Target, a DNA-binding protein from Gammaproteobacteria: MDHLQAHQYFLNKPEATVSQPFGEGVDVYKVKGKMFATLALGKDMGGENSNIWRINLKCDPDEAQALRDIFSSVLPGYHMNKRLWNTVLLDGSIPQGEIERMIDNSYLLVVKKMPKKAQTSLLYQLH

Starting design, a 64-residue minibinder: GEEDIIDRLKMYAISDDLQEDPEEVEEAVAAIKSMSPRSRRRLRRILKRVEDEPGARILLRALQ

Here is the predicted structure of the unmutated complex.
Amino acid sequence: MDHLQAHQYFLNKPEATVSQPFGEGVDVYKVKGKMFATLALGKDMGGENSNIWRINLKCDPDEAQALRDIFSSVLPGYHMNKRLWNTVLLDGSIPQGEIERMIDNSYLLVVKKMPKKAQTSLLYQLH
Amino acid sequence: GEEDIIDRLKMYAISDDLQEDPEEVEEAVAAIKSMSPRSRRRLRRILKRVEDEPGARILLRALQ
């Protein structure tokens, strides 16, 4: 999955919006005002992570550690709460279906904290 | 450095992380208090752009 595919996959989620709250460089994806993903070109990390596209995704803390153990391109959230977020490098090393699952789970974790009526509406649209 | 701290706090301002993780609130406040007056003024200007966000309101109170 490349960054254009990730961008489209985020926006295909029900009621997803994208914005750049601090200007160009970081795209922020929200559903009903709640952030579930970011997309940015990796700058200023130095070394091997420089100039690689990355996404930040919300993740259950236990699953976050398991994914980091399985995939070398899954890292603790960069400039994010490291317990609640993973960074996923879009370097081609992770199968597309695995990245899609991580995106789905991030969206669902955010939706699950909403009032029940909002959850029901969004989940119905997801199919 | 202080730029990395500012970048992290910008993301906390627009997420629910500070509301969901009280330990991060304490660490964020401590980080703000350790910053130079120049960096605190810069962070305040940045956060004013998103002052409607609950996380930004928490951080702006710490910047008073």

The site combines a nonpolar patch, including target Phe22, Val28, Met35 and Met80, with a polar border rich in lysine and arginine. The binder's first helix lays Met11 and Ile14 on the patch, and its fourth helix meets target Phe22. Acidic binder residues pair with target Lys30, Lys34, Lys58 and Arg83. Every structure and every change in binding described here is predicted, not measured. Mutations always refer to the binder, and each mutant is made from and compared with the parent, the best design so far.

The first mutant, G1S with E53D, is computed to be favorable and becomes the parent. Binder position 1 makes no lasting contact as either residue. In its loop, binder Asp53 keeps the salt bridge to target Lys30 with a side chain one carbon shorter. A less flexible acid may be cheaper to hold in place, though the two mutations are not tested apart.

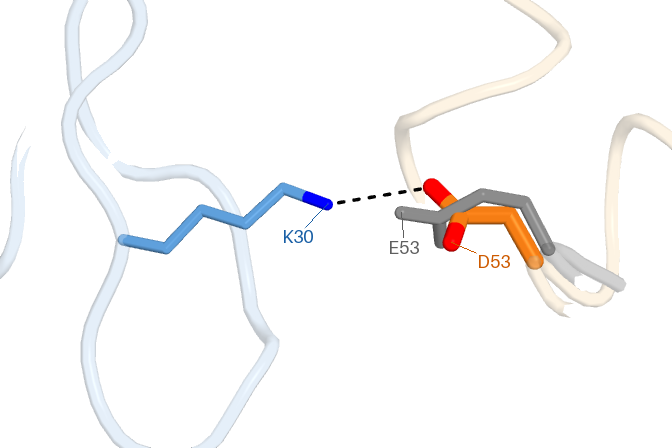
E53D beside target Lys30, with the old side chain in gray, the new one in orange and target residues in blue. Throughout, dashed lines are the polar contacts of just the one model drawn; some don't hold up in repeat predictions, and the text doesn't count them.

R8Q, K10F and S15F together are computed to be strongly unfavorable. No reliable bound arrangement emerges, so there are no new contacts to read. In the parent, Arg8 rests on target His79, Lys10 rests on target Phe22, and Ser15 grazes target Met35. Two added rings may be more than this surface can accommodate.

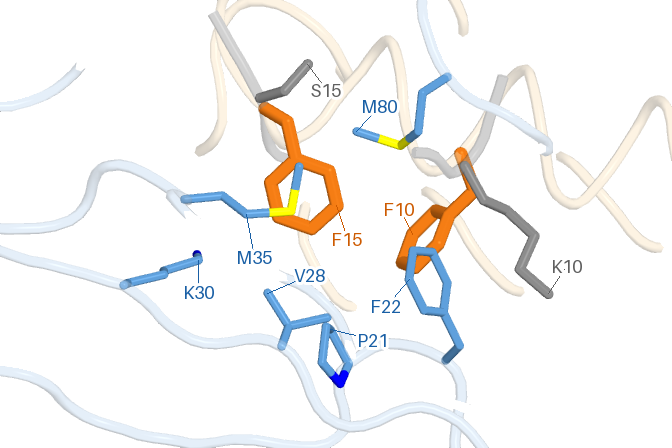
S15F and K10F, with target Phe22, Val28, Met35 and Met80.

D7E, D17N and D53Q leave predicted binding essentially unchanged, and the parent stays. Binder Glu7 still lies against target His79. In helix 2, Asn17 keeps the hydrogen bond to target Trp85 but packs less, while Gln53 trades the salt bridge with target Lys30 for a hydrogen bond. Amides seem tolerable at both positions, although gains and losses could be cancelling.

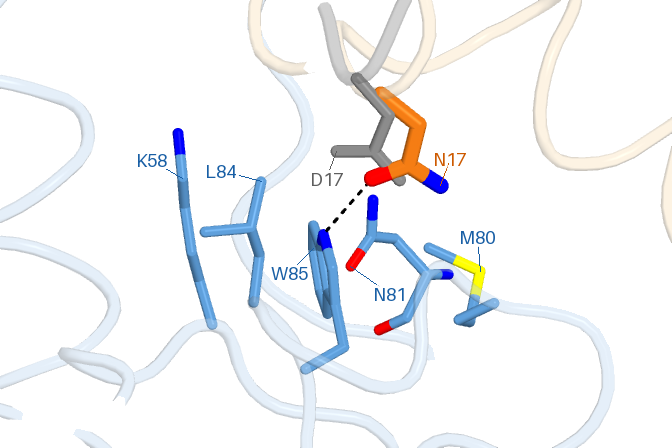
D17N among target Asn81, Leu84 and Trp85.

Pairing M11F with D21P is computed to be highly unfavorable. Binder Phe11 reaches target Phe22 and Val26 and keeps target Met80, but gives up target Met35. In the loop, Pro21 loses the aspartate's hydrogen bond to target Asn81 and its salt bridge to target Arg83. Either the rigid ring or the missing acid could be responsible.

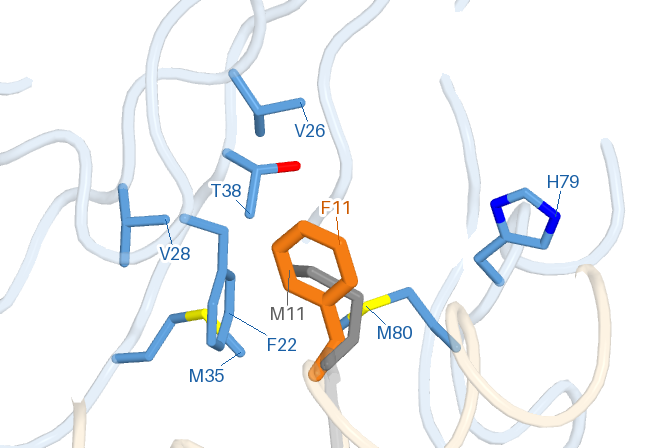
M11F with target Phe22, Val26, Met35 and Met80.

The combination of D4E, D21E and E24P is computed to be favorable, and all three pass into the parent. Binder Glu21 keeps the salt bridge to target Arg83 and exchanges a hydrogen bond to target Asn81 for packing on target Leu84. Glu4 and Pro24 only brush the target. Two unchanged binder residues gain partners: Tyr12 and Glu23 both hydrogen-bond to target Asn81, and Glu23 also pairs with target Arg83. Proline early in helix 3 may help position this segment, but its own share is unknown.

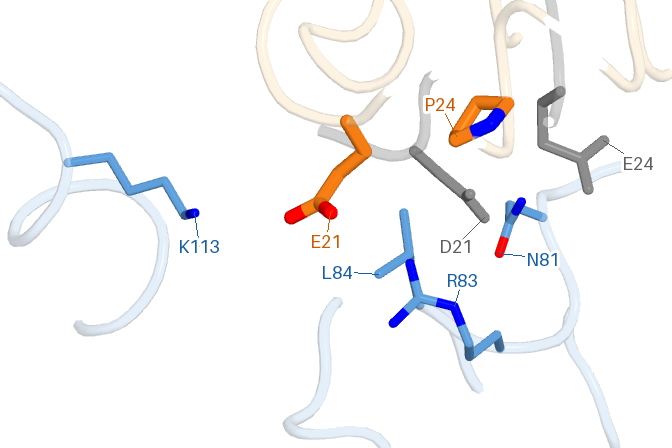
D21E and E24P near target Asn81, Arg83 and Leu84.

For E20K with E21Q, the computed effect is unfavorable. Binder Glu20 had a salt bridge to target Lys58 and lay against target Lys113; lysine loses the bridge and brings positive charge toward both. Gln21 holds target Arg83 by a hydrogen bond alone. This basic stretch of the target appears to prefer acids.

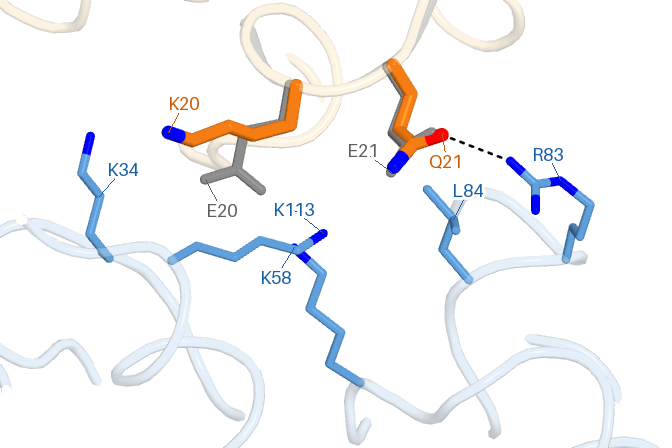
E21Q and E20K, with target Lys58, Arg83 and Lys113.

A mutant carrying K10P, D17G and P24H is computed to be very unfavorable. The binder shifts on the target. Gly17 loses the aspartate's salt bridge to target Lys58, its hydrogen bond to target Trp85 and its packing, and His24 finds no stable partner. Pro10 still touches target Phe22, but proline and glycine both tend to destabilize helices, which may add to the cost.

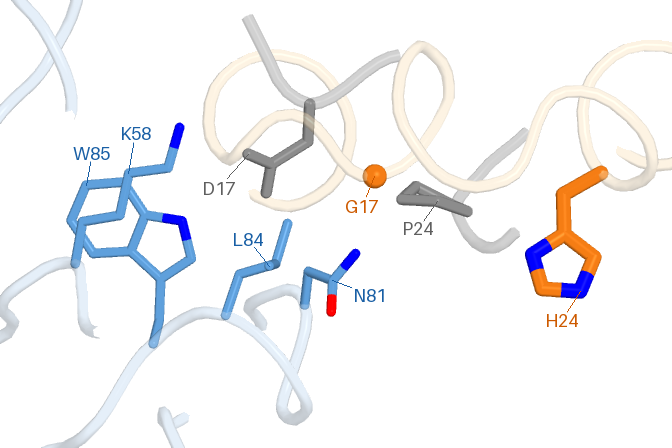
D17G and P24H beside target Lys58, Asn81, Leu84 and Trp85.

E4A with E23I is also computed to be strongly unfavorable. Binder position 4 hardly meets target His79 before or after. Ile23 cannot replace the glutamate's bonds to target Asn81 and Arg83, and the hydrogen bond from binder Tyr12 to target Asn81 goes too. That makes position 23 the likelier cause.

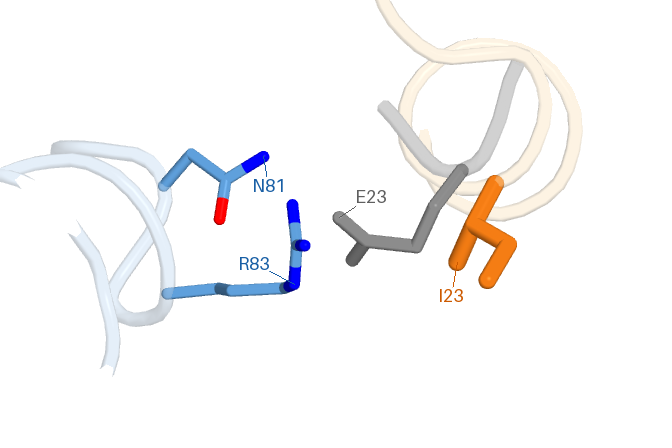
E23I with target Asn81 and Arg83.

E20Q and P24F together give an unfavorable computed change. Binder Gln20 reduces the salt bridge with target Lys58 to a hydrogen bond. Phe24 gains packing on target Asn81 and Leu84, but binder Glu21 comes off that leucine. The ring may merely displace an existing contact while a useful charge is lost.

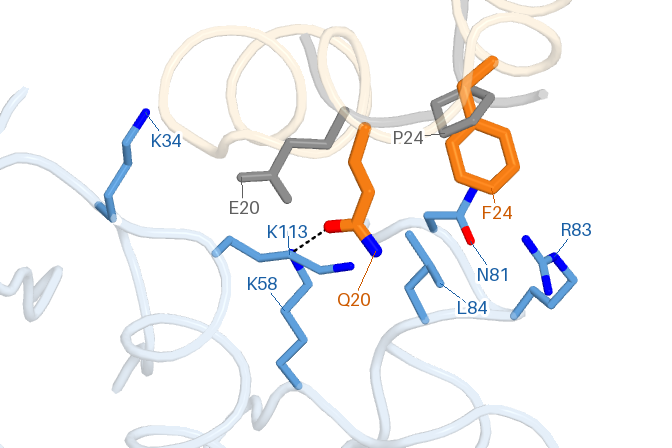
E20Q and P24F, with target Lys58, Asn81, Leu84 and Lys113.

S15R with V50Q is computed to be sharply unfavorable. The mutant cannot be placed on the target with confidence. Judging from the parent, arginine may crowd the spot where binder Ser15 skims target Met35 and Trp85, and glutamine puts a polar group where binder Val50 met target Phe22.

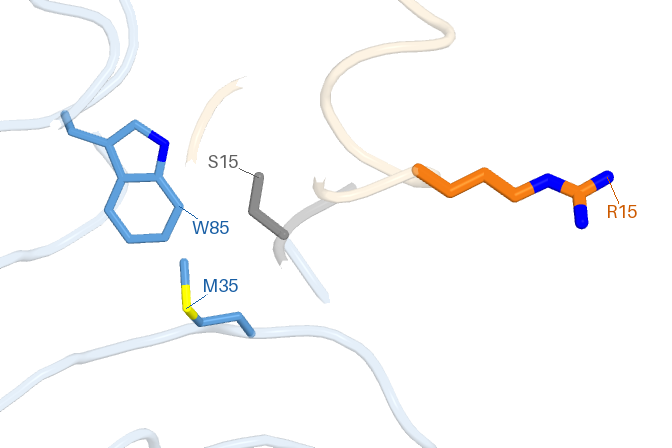
S15R laid onto the parent's pose, beside target Met35 and Trp85.

Combining K10L, I14A and E20F is computed to be unfavorable by a wide margin. Binder Leu10 keeps contact with target Phe22. Ala14 stays on target Met35, adding a backbone hydrogen bond, but is too short to reach target Phe22 and Val28. Phe20 lies on target Lys113 with no salt bridge to target Lys58. Losses in both the nonpolar patch and the charged border probably contribute.

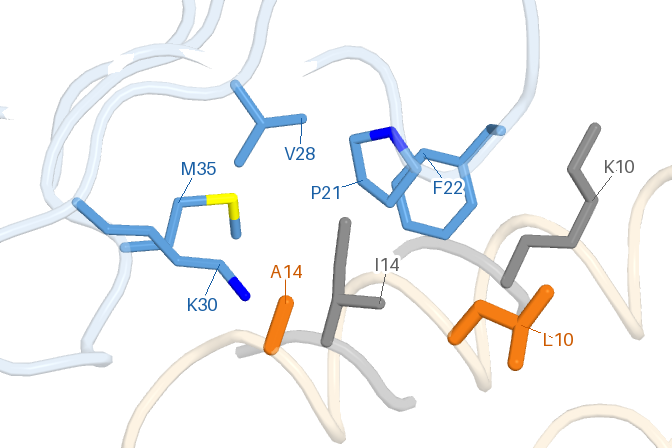
I14A and K10L against target Phe22, Val28 and Met35.

The triple mutant S15A, E20S and V50A is computed to be unfavorable. Binder Ala15 touches the target only lightly, as serine did, and Ala50 still meets target Phe22. Ser20 loses both target Lys58 and Lys113, and binder Glu23 loses its bridge to target Arg83. The missing charge pairs are the most plausible explanation.

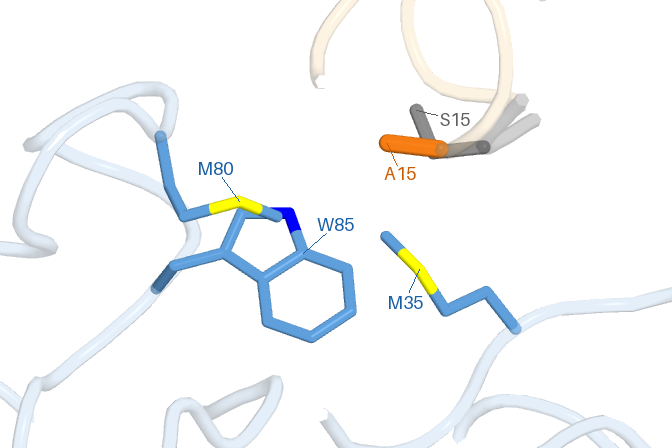
S15A near target Met35, Met80 and Trp85.

D7E alone is computed to be favorable and joins the parent. This helix 1 residue rests on target His79 as either acid, so the contacts do not explain the gain. Glutamate's longer reach or greater preference for helices may help. The same mutation was part of the earlier neutral mutant, where its companions may have masked a benefit.

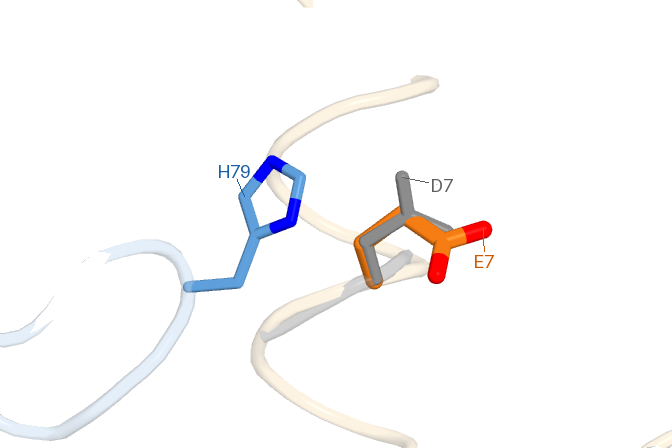
D7E beside target His79.

With Y12H and V50W, the computed change is strongly unfavorable. Binder His12 stays against target Asn81 but lacks the tyrosine's hydrogen bond. Trp50 covers target Pro21 and Phe22, while binder Ile46 and Arg49 lose that phenylalanine and binder Asp53 loses target Lys30. The large ring seems to gain contact at its neighbors' expense.

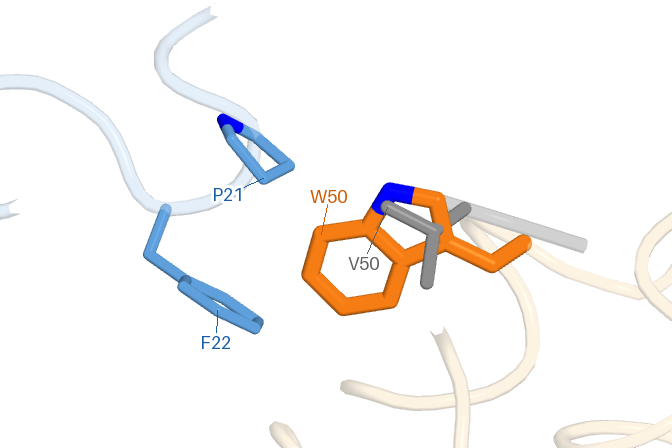
V50W with target Pro21 and Phe22.

P24H, I46F and R49I are computed to be very unfavorable as a set. Binder His24 only grazes target Asn81. In helix 4, Phe46 keeps contact with target Phe22, but Ile49 does not, perhaps lacking the reach of arginine's long chain. Binder Met11 also leaves target Met35, suggesting that the disturbance spreads to helix 1.

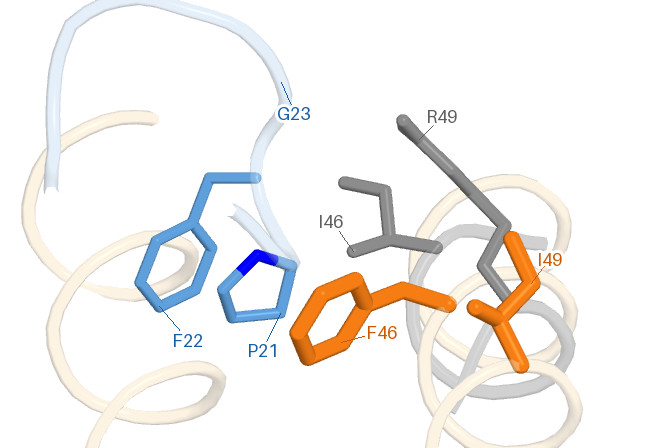
I46F and R49I beside target Pro21, Phe22 and Gly23.

On its own, D17P is computed to be highly unfavorable. Binder Asp17 lay on target Leu84 and hydrogen-bonded to target Trp85; proline does neither, and binder Tyr12 comes away from target Asn81. Beyond removing a polar group, proline may distort helix 2.

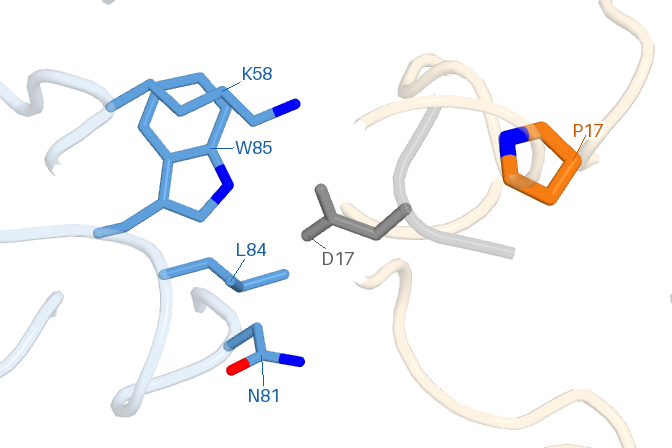
D17P among target Asn81, Leu84 and Trp85.

D17S, at the same position, is computed to be unfavorable, though less so than proline. Serine just brushes target Asn81 and Trp85, without the hydrogen bond to the latter. Since asparagine kept that bond, the position seems to need an acceptor with aspartate's reach, and polarity alone is not enough.

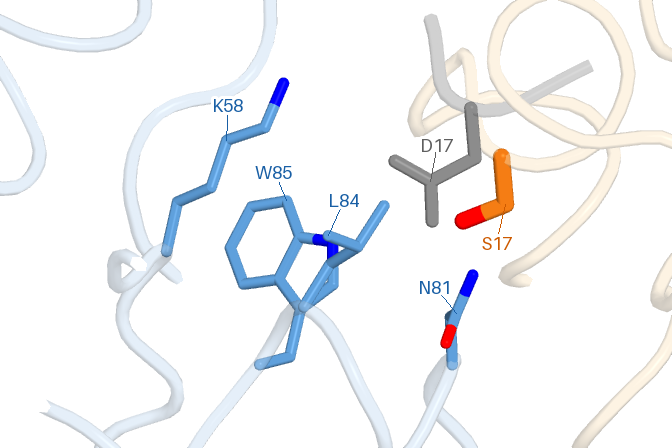
D17S with target Asn81, Leu84 and Trp85.

E7D, S15R and R49H produce a large unfavorable change in computed binding. Binder Asp7 undoes the earlier gain and scarcely reaches target His79, and His49 loses target Phe22. Arg15 settles on target Met80 and Asn81, while binder Met11 loses both target methionines. The arginine may be intruding on that packing.

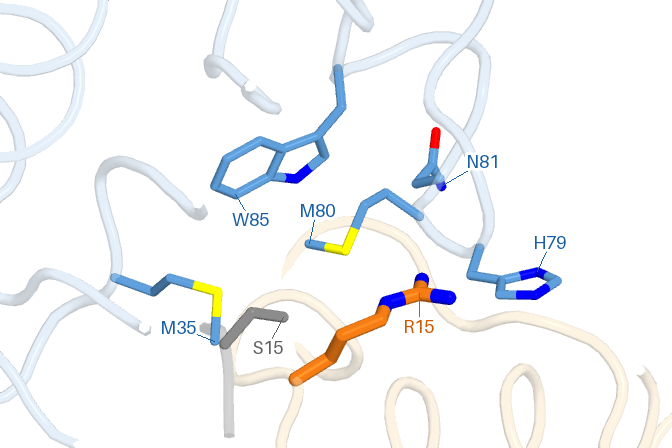
S15R with target Met35, Met80, Asn81 and Trp85.

R8F, K10L and I46K are together computed to be strongly unfavorable. Binder Phe8 retains target His79 and Met80, and Leu10 retains target Phe22, but Lys46 nearly loses that ring. Hydrogen bonds to target Lys30 and Asn81 disappear elsewhere. A charge in place of nonpolar Ile46 is one suspect, though the helix 1 mutations cannot be cleared.

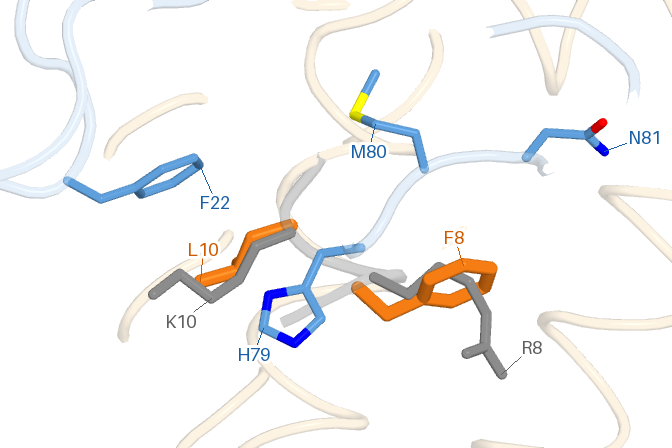
R8F and K10L near target Phe22, His79 and Met80.

The best design is the parent established by D7E alone, carrying G1S, D4E, D7E, D21E, E24P and E53D. Its binding is computed to be far more favorable than that of the start, and its interface is predicted with confidence.

Final design: SEEEIIERLKMYAISDDLQEEPEPVEEAVAAIKSMSPRSRRRLRRILKRVEDDPGARILLRALQ

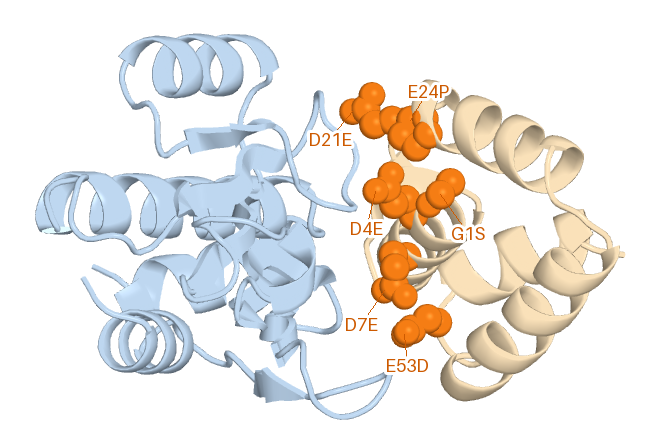
The final complex, with the target in pale blue, the binder in pale orange and side chains that differ from the start as orange spheres.

The predictions favor a binder that covers the nonpolar patch with medium-sized side chains: Met11 on target Met35 and Met80, Ile14 across target Phe22, Val28 and Met35, and Ile46 and Val50 on target Phe22. The long chains of binder Lys10 and Arg49 also rest on that ring. Binder Glu7 and Arg8 meet target His79, and glutamate over aspartate at position 7 is the only gain traced to a single mutation.

Around the patch, the predictions favor acids facing the target's basic residues: binder Asp16 at target Lys34, Glu20 at target Lys58, Glu21 and Glu23 at target Arg83, and Asp53 at target Lys30. They also favor hydrogen bonds from binder Asp17 to target Trp85 and from Tyr12 to target Asn81. They argue against serine or proline at binder position 17. Less certainly, since these mutations came in combinations, they argue against removing the acids at 20, 21 or 23, shrinking Ile14, or adding bulk at 11, 15 or 50. Proline is accommodated at 24, whereas every mutant that introduces a large aromatic side chain is predicted to bind less well.